Mutating a minibinder against a histidine phosphatase family protein

The target was a histidine phosphatase family protein from Bacillota.

Target sequence: MKLFVVRHGETEANLAKRYLGHSDSPLTEAGTTQVRHVATRLKTEGITGIYSSDLARSIASASFLSRNIGIPVIKDSRLRELDFGVFDFMTYVEALNAYPQEVRSWYDDWEHSFPPQGESLSALQQRVHSFLSMLVRKNHKVVALYTHGGVCDLLLSEASGRSFVASQSRPGQCFELLLLPTCQGWQLHSY

Starting binder sequence: MRVLATMTEEEAEKAGYKLEALSDMPYARDENGDGVFLVPVEAENGEIRFFLYSPVAKKATLVEL

Predicted starting complex, target first:
């Protein structure tokens, strides 16, 4: 199965350098342009399924492709951004000033630590892997996935074998992955 | 990694670089133990460039990976 993975377009919170988990932020004019261009490029790729995070910025980004090819958006909360908990809608400096120990503790152990009331990278990985385990069993050849930076960076990391911190995505980025069924589940590769 | 230029957050933004959409995880720590983020940016020619960005120090270092 070929995957076109799309990070939602630039938001106002992204311009303000705010962590954006479950809080809402509208797409900017540039963000709308980014995802409109992606939708135009993907129009002829033979996409038969569109999945999106159920967060508004991701749904709004996916809607351009959905309108272009006449395929409904299937929402799935497993594609949500990392739950930043109390850091949500804070800048890094604001979070560091308000929660200095929690921010430093979170950075010391990315995989298992989490923002207060938030989730760890390991918890995000588990729900994304659950989604892929469901998706690989669907009768699709080509699928579009609309999601967020943390999920994109995870998928890029797993497909390339590079570290998570070296696998940074951009707003409105679209990249291609290959999801292959195996006897033990699935494998993810760079297309 | 090769350092190409060092500038302030303001200088990078005035040059048209968007230091937005911070990753959940820092790439490194500075001398004060504060997070330094690897930020990919698109240049005018469509080329992808990378900054090491310190939000606390308000510094952005253009690098070649």
């Amino acid at each position: 199965m070929k995957l076109f993975v799309v990070r939602h377009g630039e938001t106002e919170a992204n311009l303000a350098k705010r962590y954006l988990g479950h809080s809402d932020s509208p797409l900017t004019e540039a963000g709308t342009t980014q995802v409109r261009h992606v939708a135009t490029r993907l129009k002829t790729e033979g996409i038969t399924g569109i999945y999106s995070s159920d967060l508004a910025r991701s749904i709004a980004s996916a809607s351009f492709l959905s309108r272009n090819i006449g395929i409904p958006v299937i929402k799935d909360s497993r594609l949500r951004e990392l739950d930043f908990g109390v850091f949500d809608f804070m800048t890094y400096v604001e979070a560091l000033n308000a929660y200095p120990q929690e921010v430093r503790s979170w950075y010391d152990d990315w995989e298992h630590s989490f923002p207060p009331q938030g989730e760890s990278l390991s918890a995000l990985q588990q729900r994304v892997h659950s989604f892929l385990s469901m998706l690989v069993r669907k009768n699709h050849k080509v699928v579009a996935l609309y999601t967020h930076g943390g999920v994109c960076d995870l998928l890029l990391s797993e497909a390339s074998g590079r570290s998570f911190v070296a696998s940074q995505s951009r707003p409105g980025q679209c990249f291609e992955l290959l999801l292959l069924p195996t006897c033990q589940g699935w494998q993810l590769h760079s297309y | 990694m090769r350092v190409l230029a060092t500038m302030t957050e303001e200088e990078a933004e005035k040059a048209g670089y968007k230091l937005e959409a911070l990753s959940d995880m820092p790439y490194a720590r500075d001398e004060n133990g504060d997070g330094v983020f690897l930020v990919p940016v698109e240049a005018e020619n469509g080329e992808i460039r990378f900054f090491l960005y310190s939000p606390v120090a308000k510094k952005a270092t253009l690098v070649e990976l």

All structures and mutational effects described here were computed, and none was measured experimentally.

1. E20Q + R29M + P40I. In the starting binder, Glu20 lay against target Leu15 and the like-charged Glu10. Arg29 formed a salt bridge with target Asp108 and touched Tyr107, while Pro40 rested on target Gln168 and Arg170. The candidate ranked far lower. It could not be placed reliably on the target, so losing the salt bridge was only one possible cause.

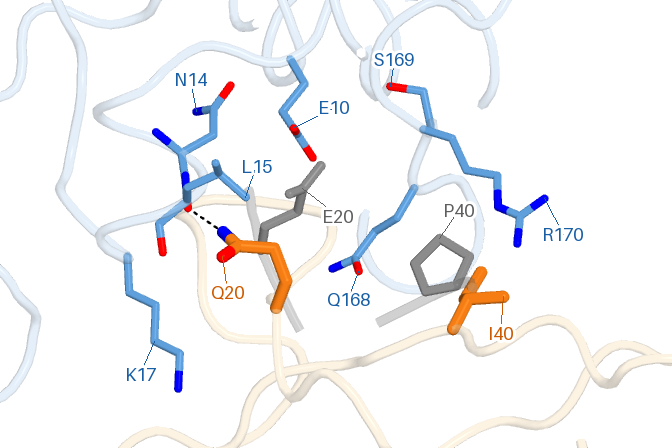
E20Q and P40I near target Glu10, Leu15, Gln168 and Arg170, with old side chains in gray, new ones in orange and target residues in blue. Here and below, any dashes link polar atoms that lie close in one sampled model; some don't hold up in repeat predictions, and the text doesn't count them.

2. L22T + D24P + M25A. In this binder loop, Leu22 grazed target Lys17, Asp24 sat against target Leu82 and Phe84 near the acidic Glu81, and Met25 touched target Trp110. Computed binding went up sharply, and this became the parent. Thr22 lay along target Lys17, Arg18 and Tyr19, while Pro24 and Ala25 both reached target Phe164. Binder Glu20 traded its contact with target Glu10 for a salt bridge to Arg7, and binder Ser23 gained a backbone hydrogen bond to target Tyr107. Relieving repulsion and presenting nonpolar groups to a hydrophobic patch probably helped, though no single mutation could be credited.

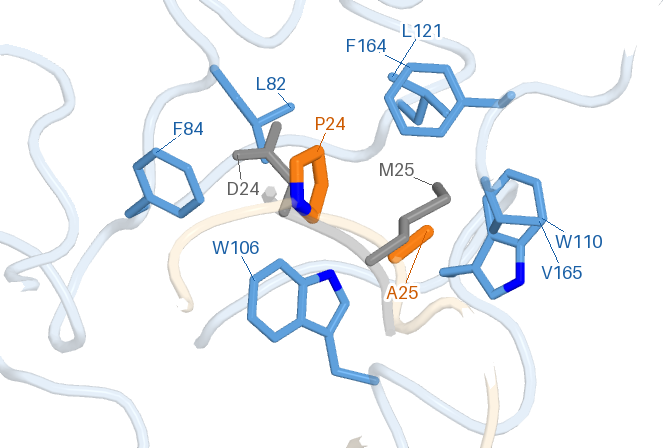
D24P and M25A with target Leu82, Phe84, Trp110 and Phe164.

3. A25V + N45D. Binder Ala25 touched target Trp110 and Phe164, whereas Asn45 had no consistent target contact. Predicted affinity was lower, and the parent stayed. Val25 added target Val165 and binder Pro24 reached target Trp106, but the Ser23 bond to Tyr107 disappeared. Asp45 made no lasting contact either. The lost bond or the added charge may have outweighed the extra packing.

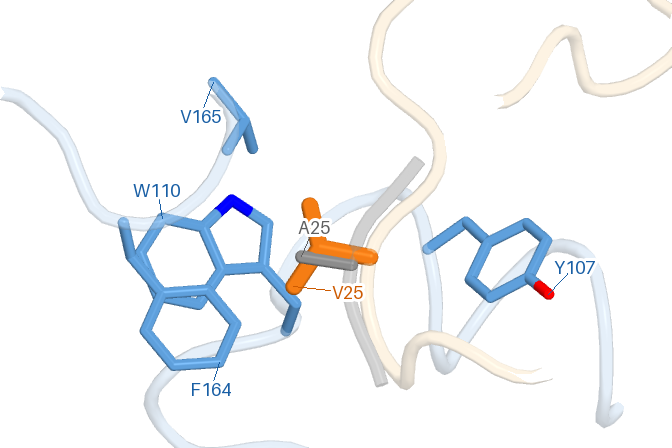
A25V with target Tyr107, Trp110, Phe164 and Val165.

4. P26F + F37M. Binder Pro26 leaned on target Tyr107, and Phe37 contacted both Tyr107 and Tyr92. The pair was computed to be very unfavorable, and no dependable binding pose emerged. A bulky ring at 26 may have crowded the tyrosine, or a flexible methionine may have been a poor substitute for the ring at 37.

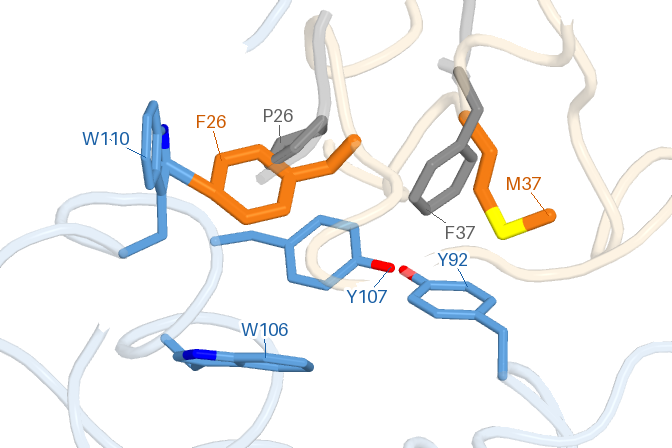
P26F and F37M with target Tyr92 and Tyr107.

5. K18E + P40Y + V41D. Binder Lys18 paired with target Glu10 and touched Leu15. Pro40 lay on target Gln168 and Arg170, and Val41 just brushed Arg170. The modelled interaction got much weaker. Glu18 put a negative charge beside Glu10, Tyr40 reached target Pro171 but gave up Gln168, and Asp41 found no steady partner. Turning a salt bridge into a repulsion was a likely contributor.

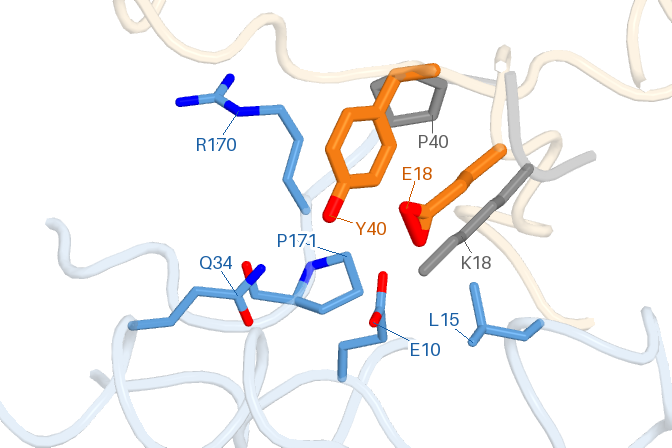
P40Y and K18E with target Glu10, Leu15, Arg170 and Pro171, the old binder overlaid on the new pose.

6. A25V + P26L. In the parent, Ala25 sat against target Trp110 and Phe164, and Pro26 against target Tyr107. This candidate ranked higher and became the new parent. Val25 again reached Val165, Pro24 again gained Trp106, and Leu26 held on to Tyr107. This time the Ser23 backbone bond survived, although binder Asp34 lost its salt bridge to target Arg104. Since valine had also appeared in candidate 3, the difference presumably came from having Leu26, keeping Asn45, or both.

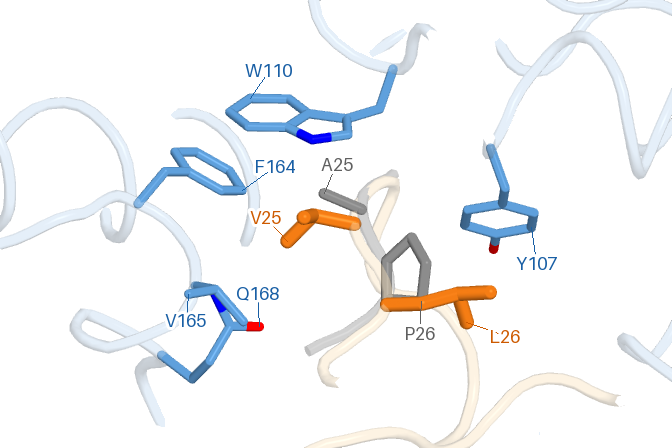
A25V and P26L with target Tyr107, Trp110, Phe164 and Val165.

7. L19V + G35A. Binder Leu19 made only glancing contact with target Lys17, while Gly35 formed a backbone hydrogen bond to target Tyr92. Computed binding went down steeply. Val19 remained marginal, and Ala35 pressed against Tyr92 without the hydrogen bond. The added methyl group may have kept the tyrosine from approaching the backbone, though an effect of Val19 could not be excluded.

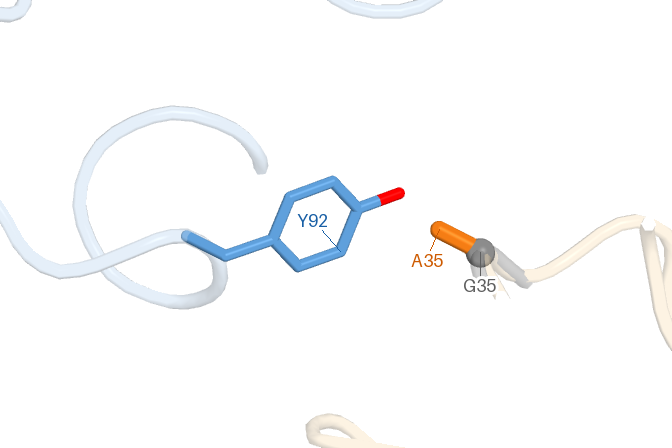
G35A beside target Tyr92.

8. E13A + P24R. Glu13, in the binder's helix, formed a salt bridge with target Lys17, and Pro24 nestled among target Leu82, Trp106 and Phe164. Predicted affinity was lower than the parent's. Ala13 lost the bridge. Arg24 made new ones with target Glu81 and Asp153, but left Trp106 and came close to target Arg7. The gains apparently did not cover the lost interactions and the likely cost of burying a charge near another arginine.

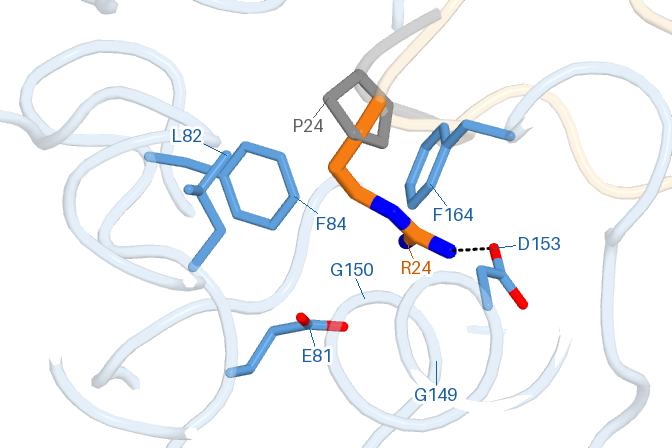
P24R with target Glu81, Leu82, Asp153 and Phe164.

9. V25T + Y53M. Binder Val25 contacted target Trp110, Phe164 and Val165, and Tyr53 lay against target Lys17. The candidate ranked lower. Thr25 kept the same three neighbors, while Met53 hardly reached Lys17. Threonine resembles valine in shape, but its hydroxyl probably suited this hydrophobic patch less well, and losing the ring against the lysine may also have mattered.

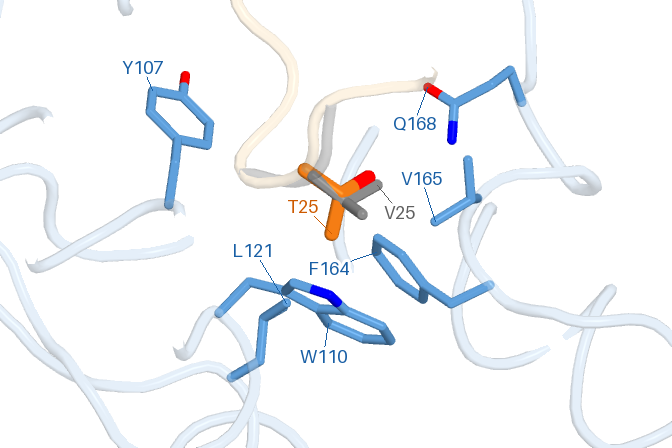
V25T with target Trp110, Phe164 and Val165.

10. P24K + R29H. Binder Pro24 occupied the patch formed by target Leu82, Trp106 and Phe164. Arg29 paired with target Asp108 and hydrogen-bonded to the backbone of target Arg104, despite their like charges. These mutations were computed to be strongly unfavorable. Lys24 only skimmed target Tyr107 and Asp153, His29 scarcely touched Asp108, and binder Tyr27 came off target Val165. Two anchors had apparently loosened at once.

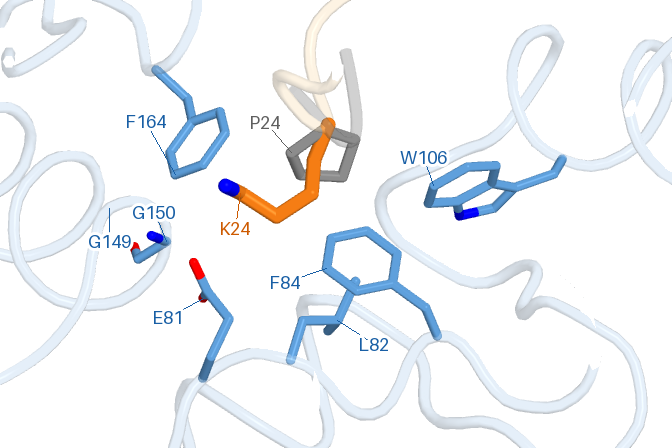
P24K with target Glu81, Leu82, Trp106 and Phe164.

11. P24R + V25P + R29L. Binder Pro24 and Val25 together covered the hydrophobic surface around target Phe164, and Arg29 held target Asp108. Predicted affinity was far lower. Pro25 retained valine's contacts, but Arg24 abandoned the hydrophobic patch for target Asp153, Gln168 and Ser169, again near Arg7. Leu29 had no stable contact, and binder Ser23 lost its hydrogen bonds to target Tyr107 and Gln168. The new polar contacts seemed a poor exchange for those anchors.

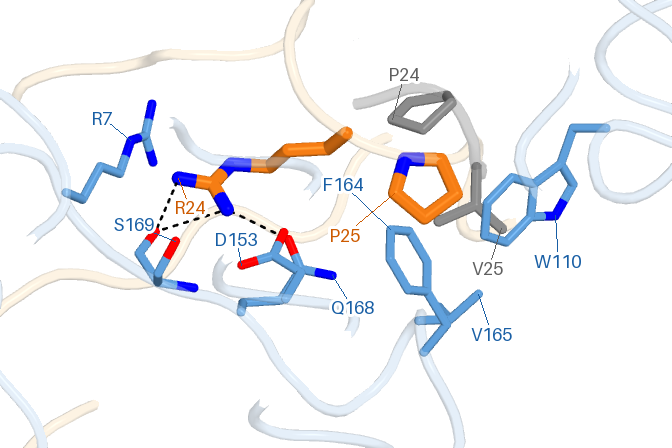
P24R and V25P with target Arg7, Trp110, Asp153 and Gln168, the old binder overlaid on the new pose.

12. V25I + P40W + Y53D. Binder Val25 touched target Trp110, Phe164 and Val165, Pro40 touched target Gln168 and Arg170, and Tyr53 touched target Lys17. The candidate ranked far below the parent, and its position on the target was uncertain. Tryptophan may have been too large at 40, but there were no trustworthy contacts from which to judge any of the three.

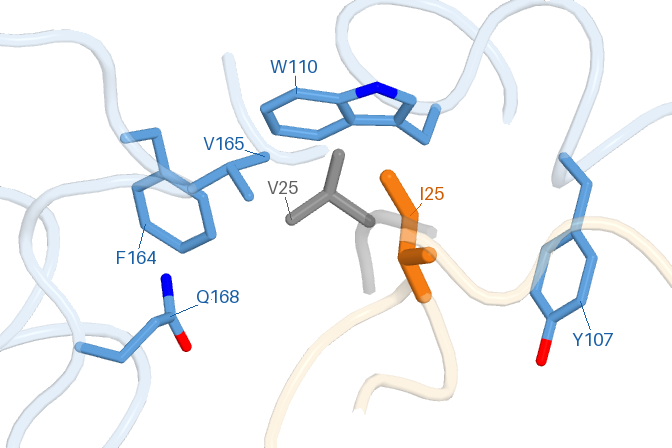
V25I with target Trp110, Phe164 and Val165.

13. L26N + L38F. Binder Leu26 rested on target Tyr107, while Leu38 only skirted target Val165, Ala166 and Gln168. The modelled interaction got considerably weaker. Asn26 still met Tyr107, Phe38 stayed peripheral, and binder Glu20 slipped off target Pro171. A polar amide was plausibly a poorer partner for the ring than leucine, but these modest contact changes did not explain so large a drop.

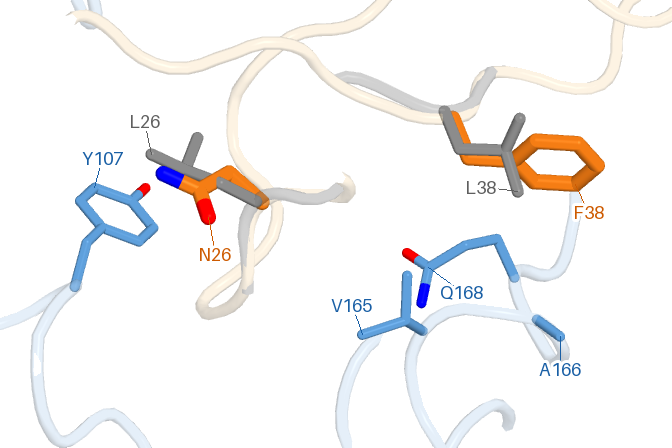
L26N and L38F with target Tyr107, Val165, Ala166 and Gln168.

14. A21Y + T22P + V56L. Binder Thr22 lay on target Arg18 and Tyr19. Ala21 lightly touched target Tyr19 and Tyr92, as Val56 did target Tyr92, Val93 and Leu96. Computed binding went down by a wide margin. Yet Pro22 added target Lys17 and Leu56 closed up on its three neighbors, while Tyr21 made only faint contacts. The contacts offered no clear explanation, although a bulky residue followed by proline might have strained the loop.

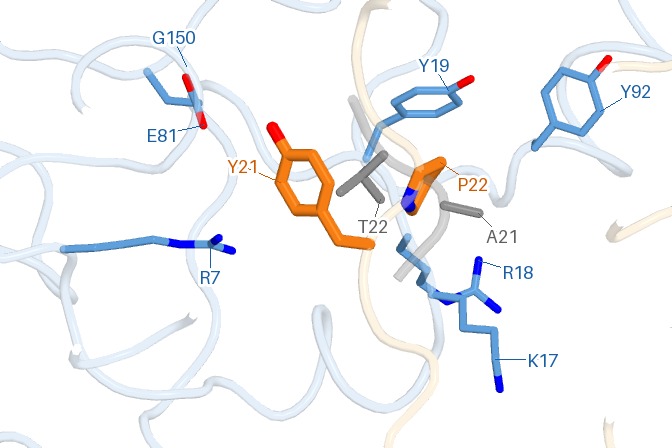
T22P and A21Y with target Arg7, Lys17, Arg18 and Tyr19.

15. F37I + V56W. Binder Phe37 spanned target Tyr92 and Tyr107, and Val56 sat at the fringe of target Tyr92, Val93 and Leu96. The combination was computed to be highly unfavorable, and no convincing pose was found. Removing the ring at 37 or crowding position 56 could each have been responsible.

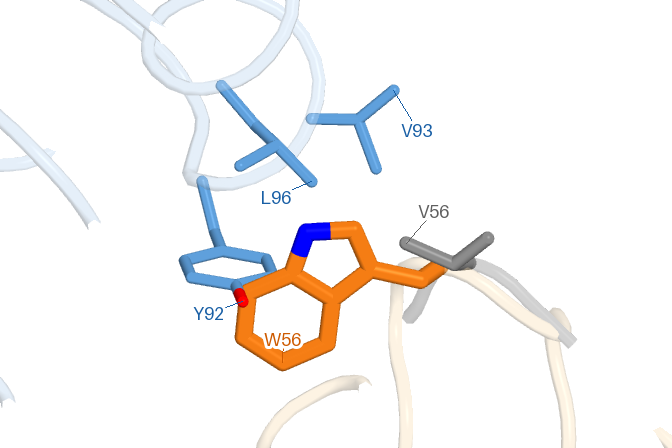
V56W with target Tyr92, Val93 and Leu96, the variant overlaid on the earlier design's pose.

Candidate 6 was the best overall. It carried L22T + D24P + M25V + P26L relative to the starting binder, ranked far higher, and had a confidently predicted interface.

Final binder sequence: MRVLATMTEEEAEKAGYKLEATSPVLYARDENGDGVFLVPVEAENGEIRFFLYSPVAKKATLVEL

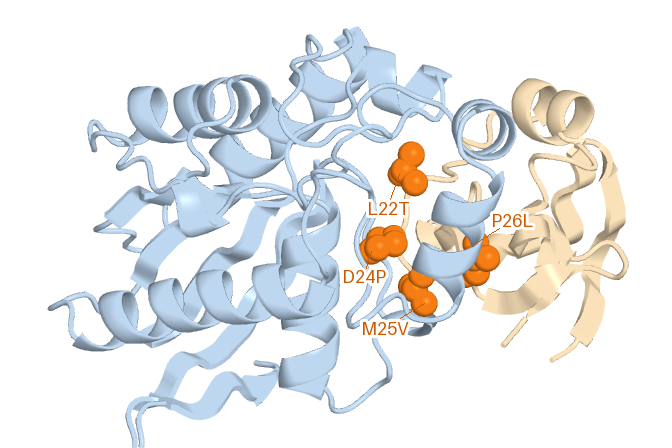
The final complex, with the target in pale blue, the binder in pale orange and side chains that differ from the start as orange spheres.

The predictions favored a binder loop with compact, uncharged side chains: Thr22 against target Arg18 and Tyr19, Ser23 hydrogen-bonded to Tyr107 and Gln168, Pro24 on Leu82, Trp106 and Phe164, Val25 on Trp110, Phe164 and Val165, and Leu26 on Tyr107. Around it, they favored glycine at 35 and phenylalanine at 37 against target Tyr92, proline at 40 against target Gln168 and Arg170, and tyrosine at 53 against target Lys17. Complementary charges completed the interface, with binder Glu13, Lys18, Glu20 and Arg29 meeting target Lys17, Glu10, Arg7 and Asp108, respectively.

They argued against a charge at binder position 24, polar groups at 25 or 26, an acid at 18, larger side chains at 35, 40 or 56, and replacing Arg29 or Phe37. Because every candidate combined mutations, these position-by-position preferences remained inferences.